Mutating a minibinder against a Chryseobacterium DUF2511 protein

The starting design is a helical minibinder of 68 residues, set against a DUF2511 domain-containing protein from Chryseobacterium, or possibly one domain of it. Every structure and binding change described here is a computational prediction, not an observation.

Target: MSCNSTEHKTLKFTKANYNGKWPFSVSQVEIYCSGYSQIYCKADNGKTYALNGSAKGASHNDPSISKVEEIWLDDPDWEGLKISYGDFITQGLILCENR

Starting design: SSEIEALVKAIILAVKAGASYSTVQRLKERLKEALKGRKPSKYVIRVIKAFQEQGDTNSEKLLKKIFQ

The two are predicted to dock like this:
Amino acid sequence: MSCNSTEHKTLKFTKANYNGKWPFSVSQVEIYCSGYSQIYCKADNGKTYALNGSAKGASHNDPSISKVEEIWLDDPDWEGLKISYGDFITQGLILCENR
Amino acid sequence: SSEIEALVKAIILAVKAGASYSTVQRLKERLKEALKGRKPSKYVIRVIKAFQEQGDTNSEKLLKKIFQ
């Protein structure tokens, strides 16, 4: 039996309702945890991105996982840095614990 | 300077190796004192970006706070 495992619990964030600087060029992401501590987001462009080192390591040979740099915005207040998505990591890790 | 580079490299290695909170905290305080009154160099910015890429939010915030 083939199982399409997109049934993980997710947290949805949208640019329109976000408190703070929105970090992505897309308008909506759904955050989920896979494995022990791998944090991913599925964006409204239909692509999935690895957000932390654990997820990037686990998915580095997986062509279905895109590089977050494709949607990750530069921070106008910090030349050379991106807008932090650390809150998404923190919230995603809580999902890992609530299984 | 070479002290700043050495401290930054030491912090990155310690965090990646899972060093104790007190070990990392001591290194961060030394870096904070060495950077007092300075603008972040390209080297320091590259380090902060590495923490962003790893999702190490606490280290990112700590280093940014030094310059705010």
């Amino acid at each position: 039996m083939s199982c399409n495992s997109t049934e993980h619990k997710t947290l949805k964030f949208t640019k329109a309702n976000y408190n703070g600087k929105w970090p992505f060029s897309v308008s909506q992401v759904e955050i989920y945890c896979s494995g022990y501590s791998q944090i991913y987001c599925k964006a409204d462009n239909g692509k999935t991105y690895a957000l932390n080192g654990s997820a990037k390591g686990a998915s580095h040979n997986d062509p279905s996982i895109s590089k977050v740099e494709e949607i990750w915005l530069d921070d106008p207040d910090w030349e050379g840095l991106k807008i932090s998505y650390g809150d998404f990591i923190t919230q995603g890790l809580i999902l890992c614990e609530n299984r | 300077s070479s002290e700043i580079e050495a401290l930054v490299k030491a912090i990155i290695l310690a965090v990646k190796a899972g060093a104790s909170y007190s070990t990392v905290q001591r290194l961060k305080e030394r870096l904070k004192e060495a950077l007092k009154g300075r603008k972040p160099s390209k080297y320091v910015i590259r380090v902060i970006k590495a923490f962003q890429e790893q999702g190490d939010t606490n280290s990112e915030k700590l280093l940014k706070k030094i310059f705010q």

The binder rests mainly on the target's loop residues, using its third and fourth helices. From helix 3, Ile45, Ile48 and Lys49 gather around target Leu81. Gln52 lies against target Trp72, Leu81 and Lys82, and hydrogen bonds to the Lys82 backbone. The backbones of binder Glu53 and Gln54 hydrogen bond to target Lys56 and Gly53, respectively. From helix 4, Thr57 meets target Gly86, Glu60 hydrogen bonds to target Ser84, and Lys64 leans on target Trp78.

Each round mutates the working design, the best binder so far, and is compared with it.

1. What happens with Gln52 to Val and Gly55 to Trp? Result: the modelled interface deteriorates sharply, and the binder has no reliable placement. Valine cannot make Gln52's side-chain hydrogen bond, while tryptophan adds bulk to a binder loop that only grazes target Asn52 and Ile89. Either could be responsible.

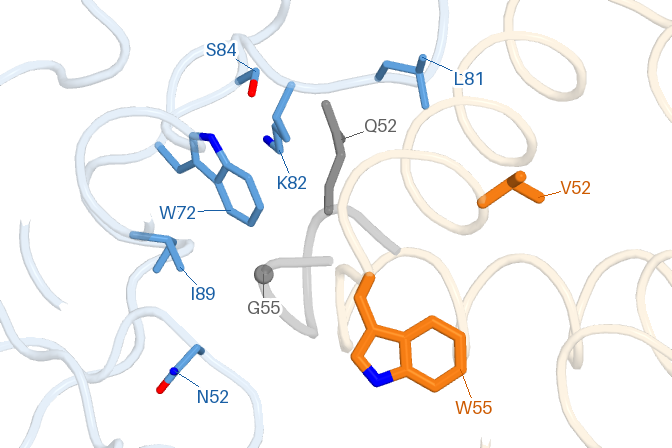
Gln52 to Val and Gly55 to Trp, overlaid on the earlier pose near target Asn52, Trp72, Leu81, Lys82 and Ile89, with old side chains gray, new ones orange and target residues blue. Only one of the repeated predictions is pictured each time, with dashes for its possible hydrogen bonds; only those that persist from model to model count as bonds in the text.

2. How do Lys9 to Leu and Leu35 to Ala fare? Result: predicted binding is improved, and both mutations enter the working design. These positions, in helices 1 and 2, make no lasting contact with the target before or after, so the contacts do not explain the gain. An effect on the binder's own fold is possible.

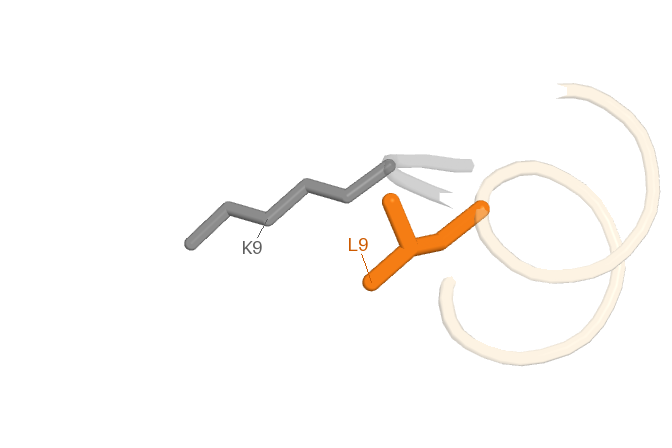
Lys9 to Leu, with no target residue near enough to draw.

3. What about Ile48 to Leu with Gln54 to Ala? Result: computed binding goes down, and the pair is dropped. Leu48 keeps target Leu81 and reaches Trp78, which binder Pro40 now also meets, and Ala54 preserves the backbone bond to target Gly53. However, binder Lys49 comes away from target Leu81 and Lys82, a loss that may outweigh the new packing.

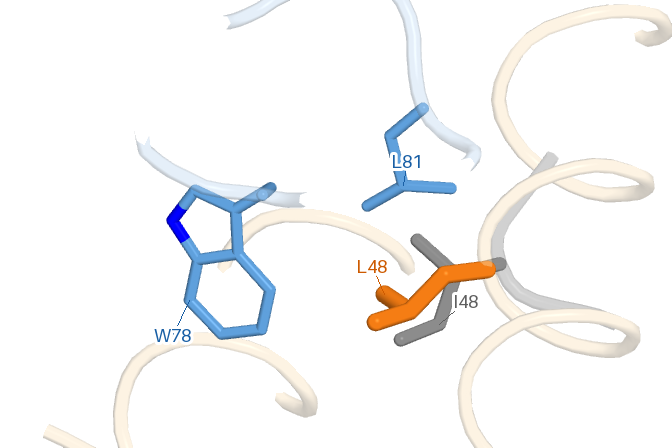
Ile48 to Leu beside target Trp78 and Leu81.

4. What follows from Ile48 to Tyr and Glu60 to His? Result: this variant badly underperforms in silico, leaving its position on the target uncertain. Tyrosine may be too large for Ile48's place against target Leu81, and histidine may not reproduce Glu60's hydrogen bond to target Ser84.

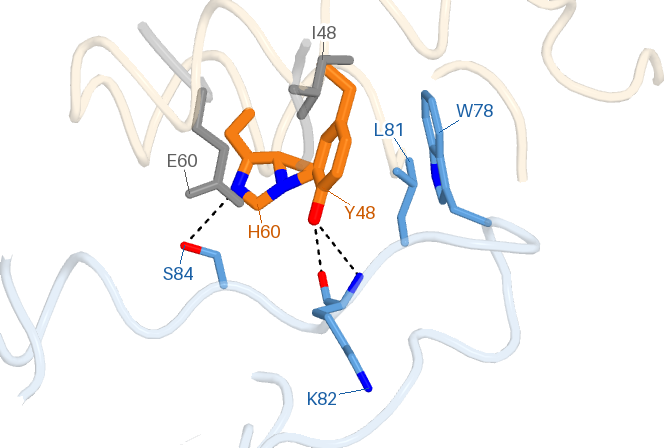
Ile48 to Tyr and Glu60 to His, with target Trp78, Leu81, Lys82 and Ser84.

5. How does Ala35 to Leu combine with Gln54 to Tyr? Result: the pair is predicted to destabilize the complex severely, and no dependable pose emerges. Leu35 merely restores a residue of the starting design, so suspicion falls on Tyr54. Its ring may crowd the close backbone approach to target Gly53.

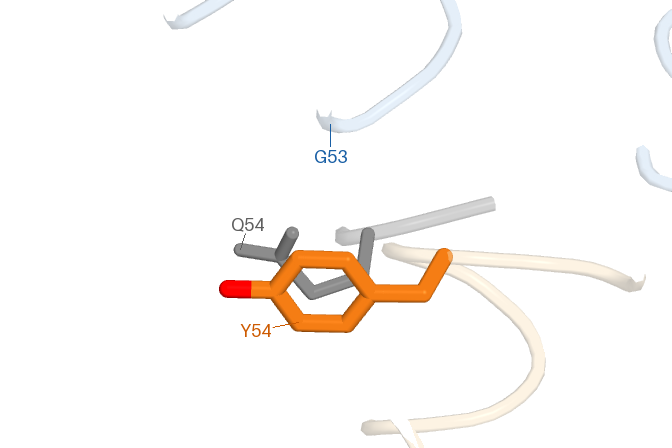
Gln54 to Tyr next to target Gly53.

6. What do Gln54 to Glu and Lys64 to Arg do? Result: predicted binding is essentially unchanged, so the working design stands. Glu54 retains the backbone bond to target Gly53. Arg64 stays on target Trp78 while adding a salt bridge to Asp75 and a hydrogen bond to the Lys82 backbone. Binder Pro40 also gains Trp78, but binder Gln52 loses target Leu81, perhaps offsetting the additions.

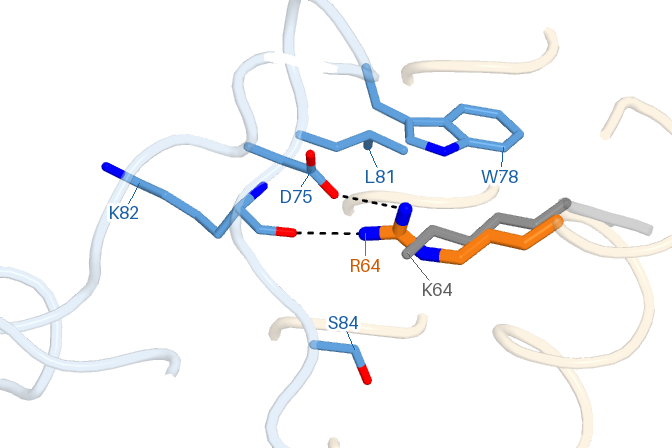
Lys64 to Arg among target Asp75, Trp78 and Lys82.

7. What is the effect of Arg38 to Lys and Lys49 to Arg? Result: the modelled interface improves, and both are carried forward. Loop position 38 has no regular contact with the target either way. Arg49 gives up lysine's packing on target Leu81 and stays against Lys82, close to its positive charge. These contacts offer no clear reason for the gain.

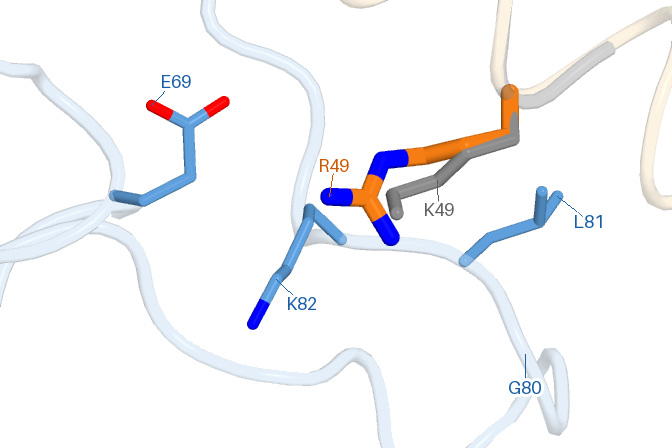
Lys49 to Arg near target Glu69, Leu81 and Lys82.

8. Where do Gln52 to Arg and Glu60 to Asn lead? Result: computed binding falls steeply, with no trustworthy docking. Both hydrogen-bonding side chains change together. Arginine brings length and positive charge beside target Lys82, while the shorter, neutral asparagine may fail to reach target Ser84.

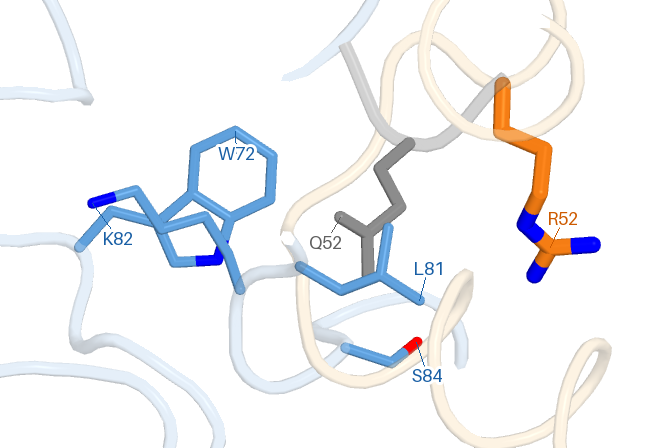
Gln52 to Arg, overlaid on the earlier pose with target Trp72, Leu81 and Lys82.

9. And Ile45 to Phe with Glu60 to Lys? Result: predicted binding is greatly reduced, and the model cannot settle on an arrangement. Phenylalanine may fit poorly where Ile45 meets target Gly80 and Leu81. Lysine reverses the charge at position 60 and cannot accept a hydrogen bond from target Ser84.

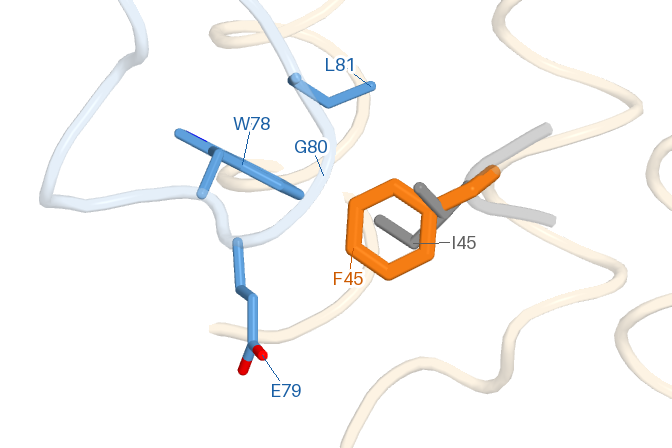
Ile45 to Phe, overlaid on the earlier pose beside target Gly80 and Leu81.

10. What comes of Gln52 to Asn and Lys64 to Trp? Result: in silico, the variant underperforms by a wide margin and lacks a convincing pose. Asparagine keeps the amide but is one carbon shorter, possibly too short to reach the target's Lys82 backbone. Tryptophan also puts a rigid ring where a flexible lysine lay along target Trp78.

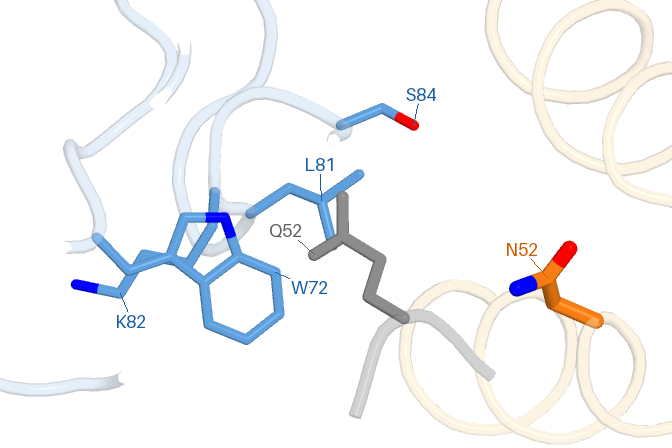
Gln52 to Asn, overlaid on the earlier pose with target Trp72, Leu81 and Lys82.

11. How does the complex respond to Arg49 to Phe and Gly55 to Glu? Result: the modelled interface deteriorates drastically, and the binder's placement becomes doubtful. Phenylalanine removes the positive charge beside target Lys82. Glutamate adds a charged side chain near target Leu51, Asn52 and Ile89, in a binder loop that may need glycine's unusual backbone freedom.

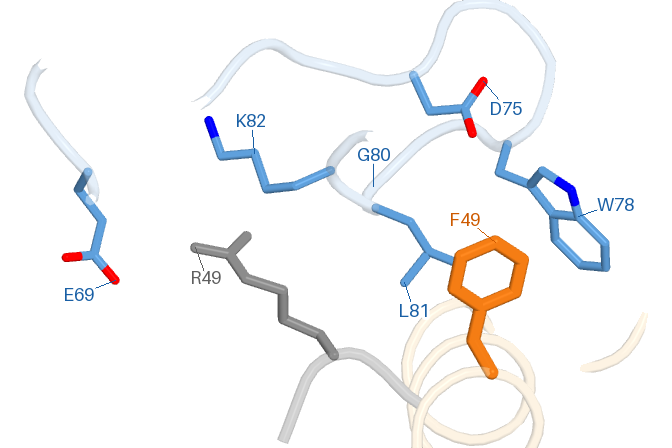
Arg49 to Phe, overlaid on the earlier pose near target Glu69, Leu81 and Lys82.

12. What if Arg49 to Phe is paired with Pro40 to Leu? Result: computed binding goes down, and neither is kept. Leu40 rests on target Trp78, which proline only brushed. Phe49 meets target Trp72 and Lys82, while binder Glu53 loses Trp72, so the ring may be displacing a neighbor. Because a pose survives here with Phe49, Glu55 looks the likelier cause of the collapse in round 11.

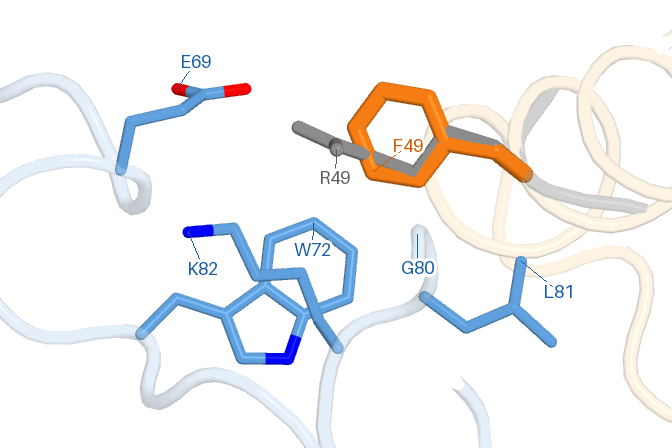
Arg49 to Phe with target Glu69, Trp72 and Lys82.

13. How do Thr57 to Arg and Phe67 to Gln perform? Result: they are predicted to destabilize the complex greatly, leaving no credible pose. Thr57 was nestled against target Gly86 and hydrogen bonded to its backbone, a spot that may be too tight for arginine. Glutamine also removes the aromatic ring that Phe67 laid against target Trp78.

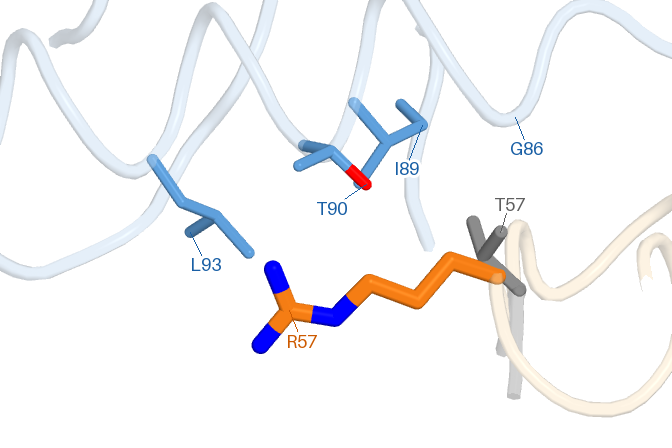
Thr57 to Arg near target Gly86, Ile89 and Thr90.

14. What about Ile45 to Met and Gly55 to Leu? Result: predicted binding is heavily reduced, and the docking is again unresolved. Methionine is a fairly mild substitution against target Gly80 and Leu81, whereas leucine adds bulk to the binder loop. Three different replacements of Gly55 have now accompanied a lost pose, which implicates that position without isolating it.

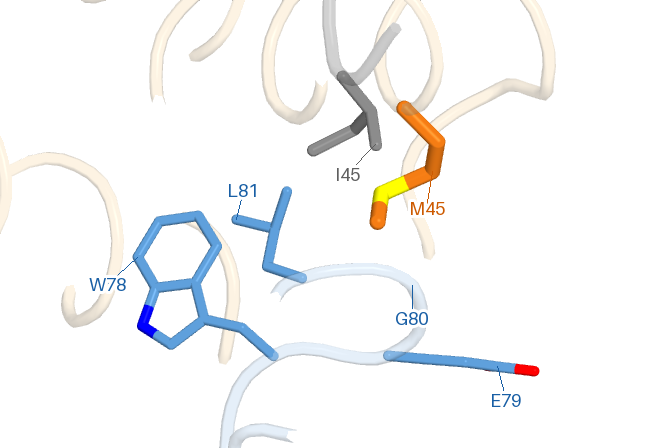
Ile45 to Met, overlaid on the earlier pose beside target Gly80 and Leu81.

15. What happens with Lys61 to Gln and Phe67 to Leu? Result: the variant outperforms the working design in silico and replaces it. Position 61 trades a glancing contact with target Asp87 for one with Ser84, and Leu67 only skims target Trp78. The contacts do not account for the gain, but the Phe67 ring appears dispensable, which points toward Arg57 as the trouble in round 13.

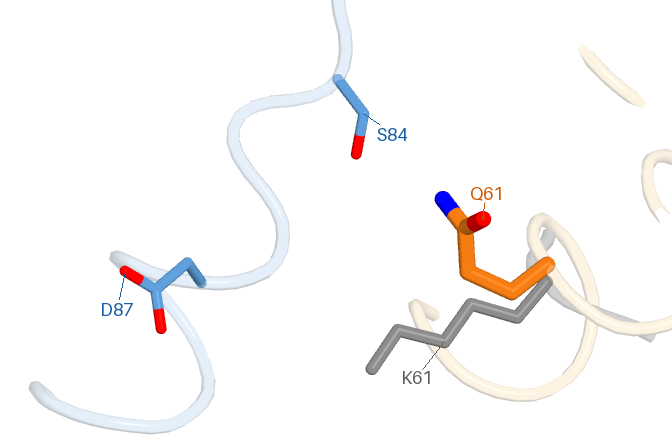
Lys61 to Gln near target Ser84 and Asp87.

16. What do Gln54 to Asp and Leu67 to Trp bring? Result: computed binding holds about level, and the pair is not adopted. Asp54 maintains the backbone bond to target Gly53, which needs no particular side chain. Trp67 restores aromatic packing on target Trp78, with no net benefit for the pair.

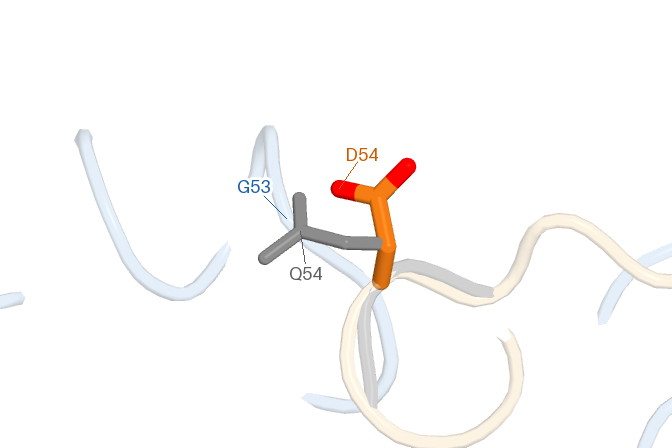
Gln54 to Asp next to target Gly53.

The best design overall comes from round 15, and its predicted binding is far better than the start's. It carries Lys9 to Leu, Leu35 to Ala, Arg38 to Lys, Lys49 to Arg, Lys61 to Gln and Phe67 to Leu. In its confidently modelled interface, Arg49 forms a salt bridge with target Glu69, and Lys64 touches target Leu81 as well as Trp78.

Final design: SSEIEALVLAIILAVKAGASYSTVQRLKERLKEAAKGKKPSKYVIRVIRAFQEQGDTNSEQLLKKILQ

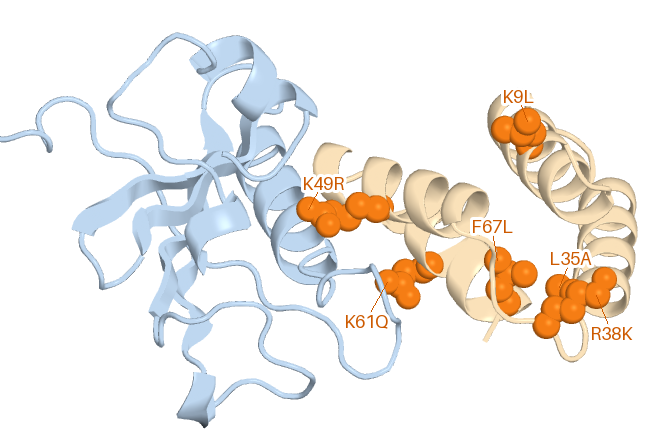
The whole final complex, with the target pale blue, the binder pale orange and side chains that differ from the start as orange spheres.

So what does this target want? Every mutation was tested in a pair, so individual preferences are inferences. The predictions favor aliphatic side chains around target Leu81, supplied by binder Ile45 and Ile48. They also favor keeping the binder's polar anchors: Gln52 at the target's Lys82 backbone, Glu60 at Ser84 and a compact Thr57 at Gly86. Long, positively charged side chains suit binder position 49, near target Glu69, and position 64, along target Trp78.

Binder Glu53 and Gln54 hold target Lys56 and Gly53 through backbone bonds. Position 54 appears to tolerate Glu or Asp, and Gly55 is best left alone. The predictions argue against large aromatic rings at binder positions 45, 48, 49, 54, 55 and 64, and against chasing extra packing on target Trp78. The modelled gains come from changes at the edge of the interface or away from it, with the central anchors intact.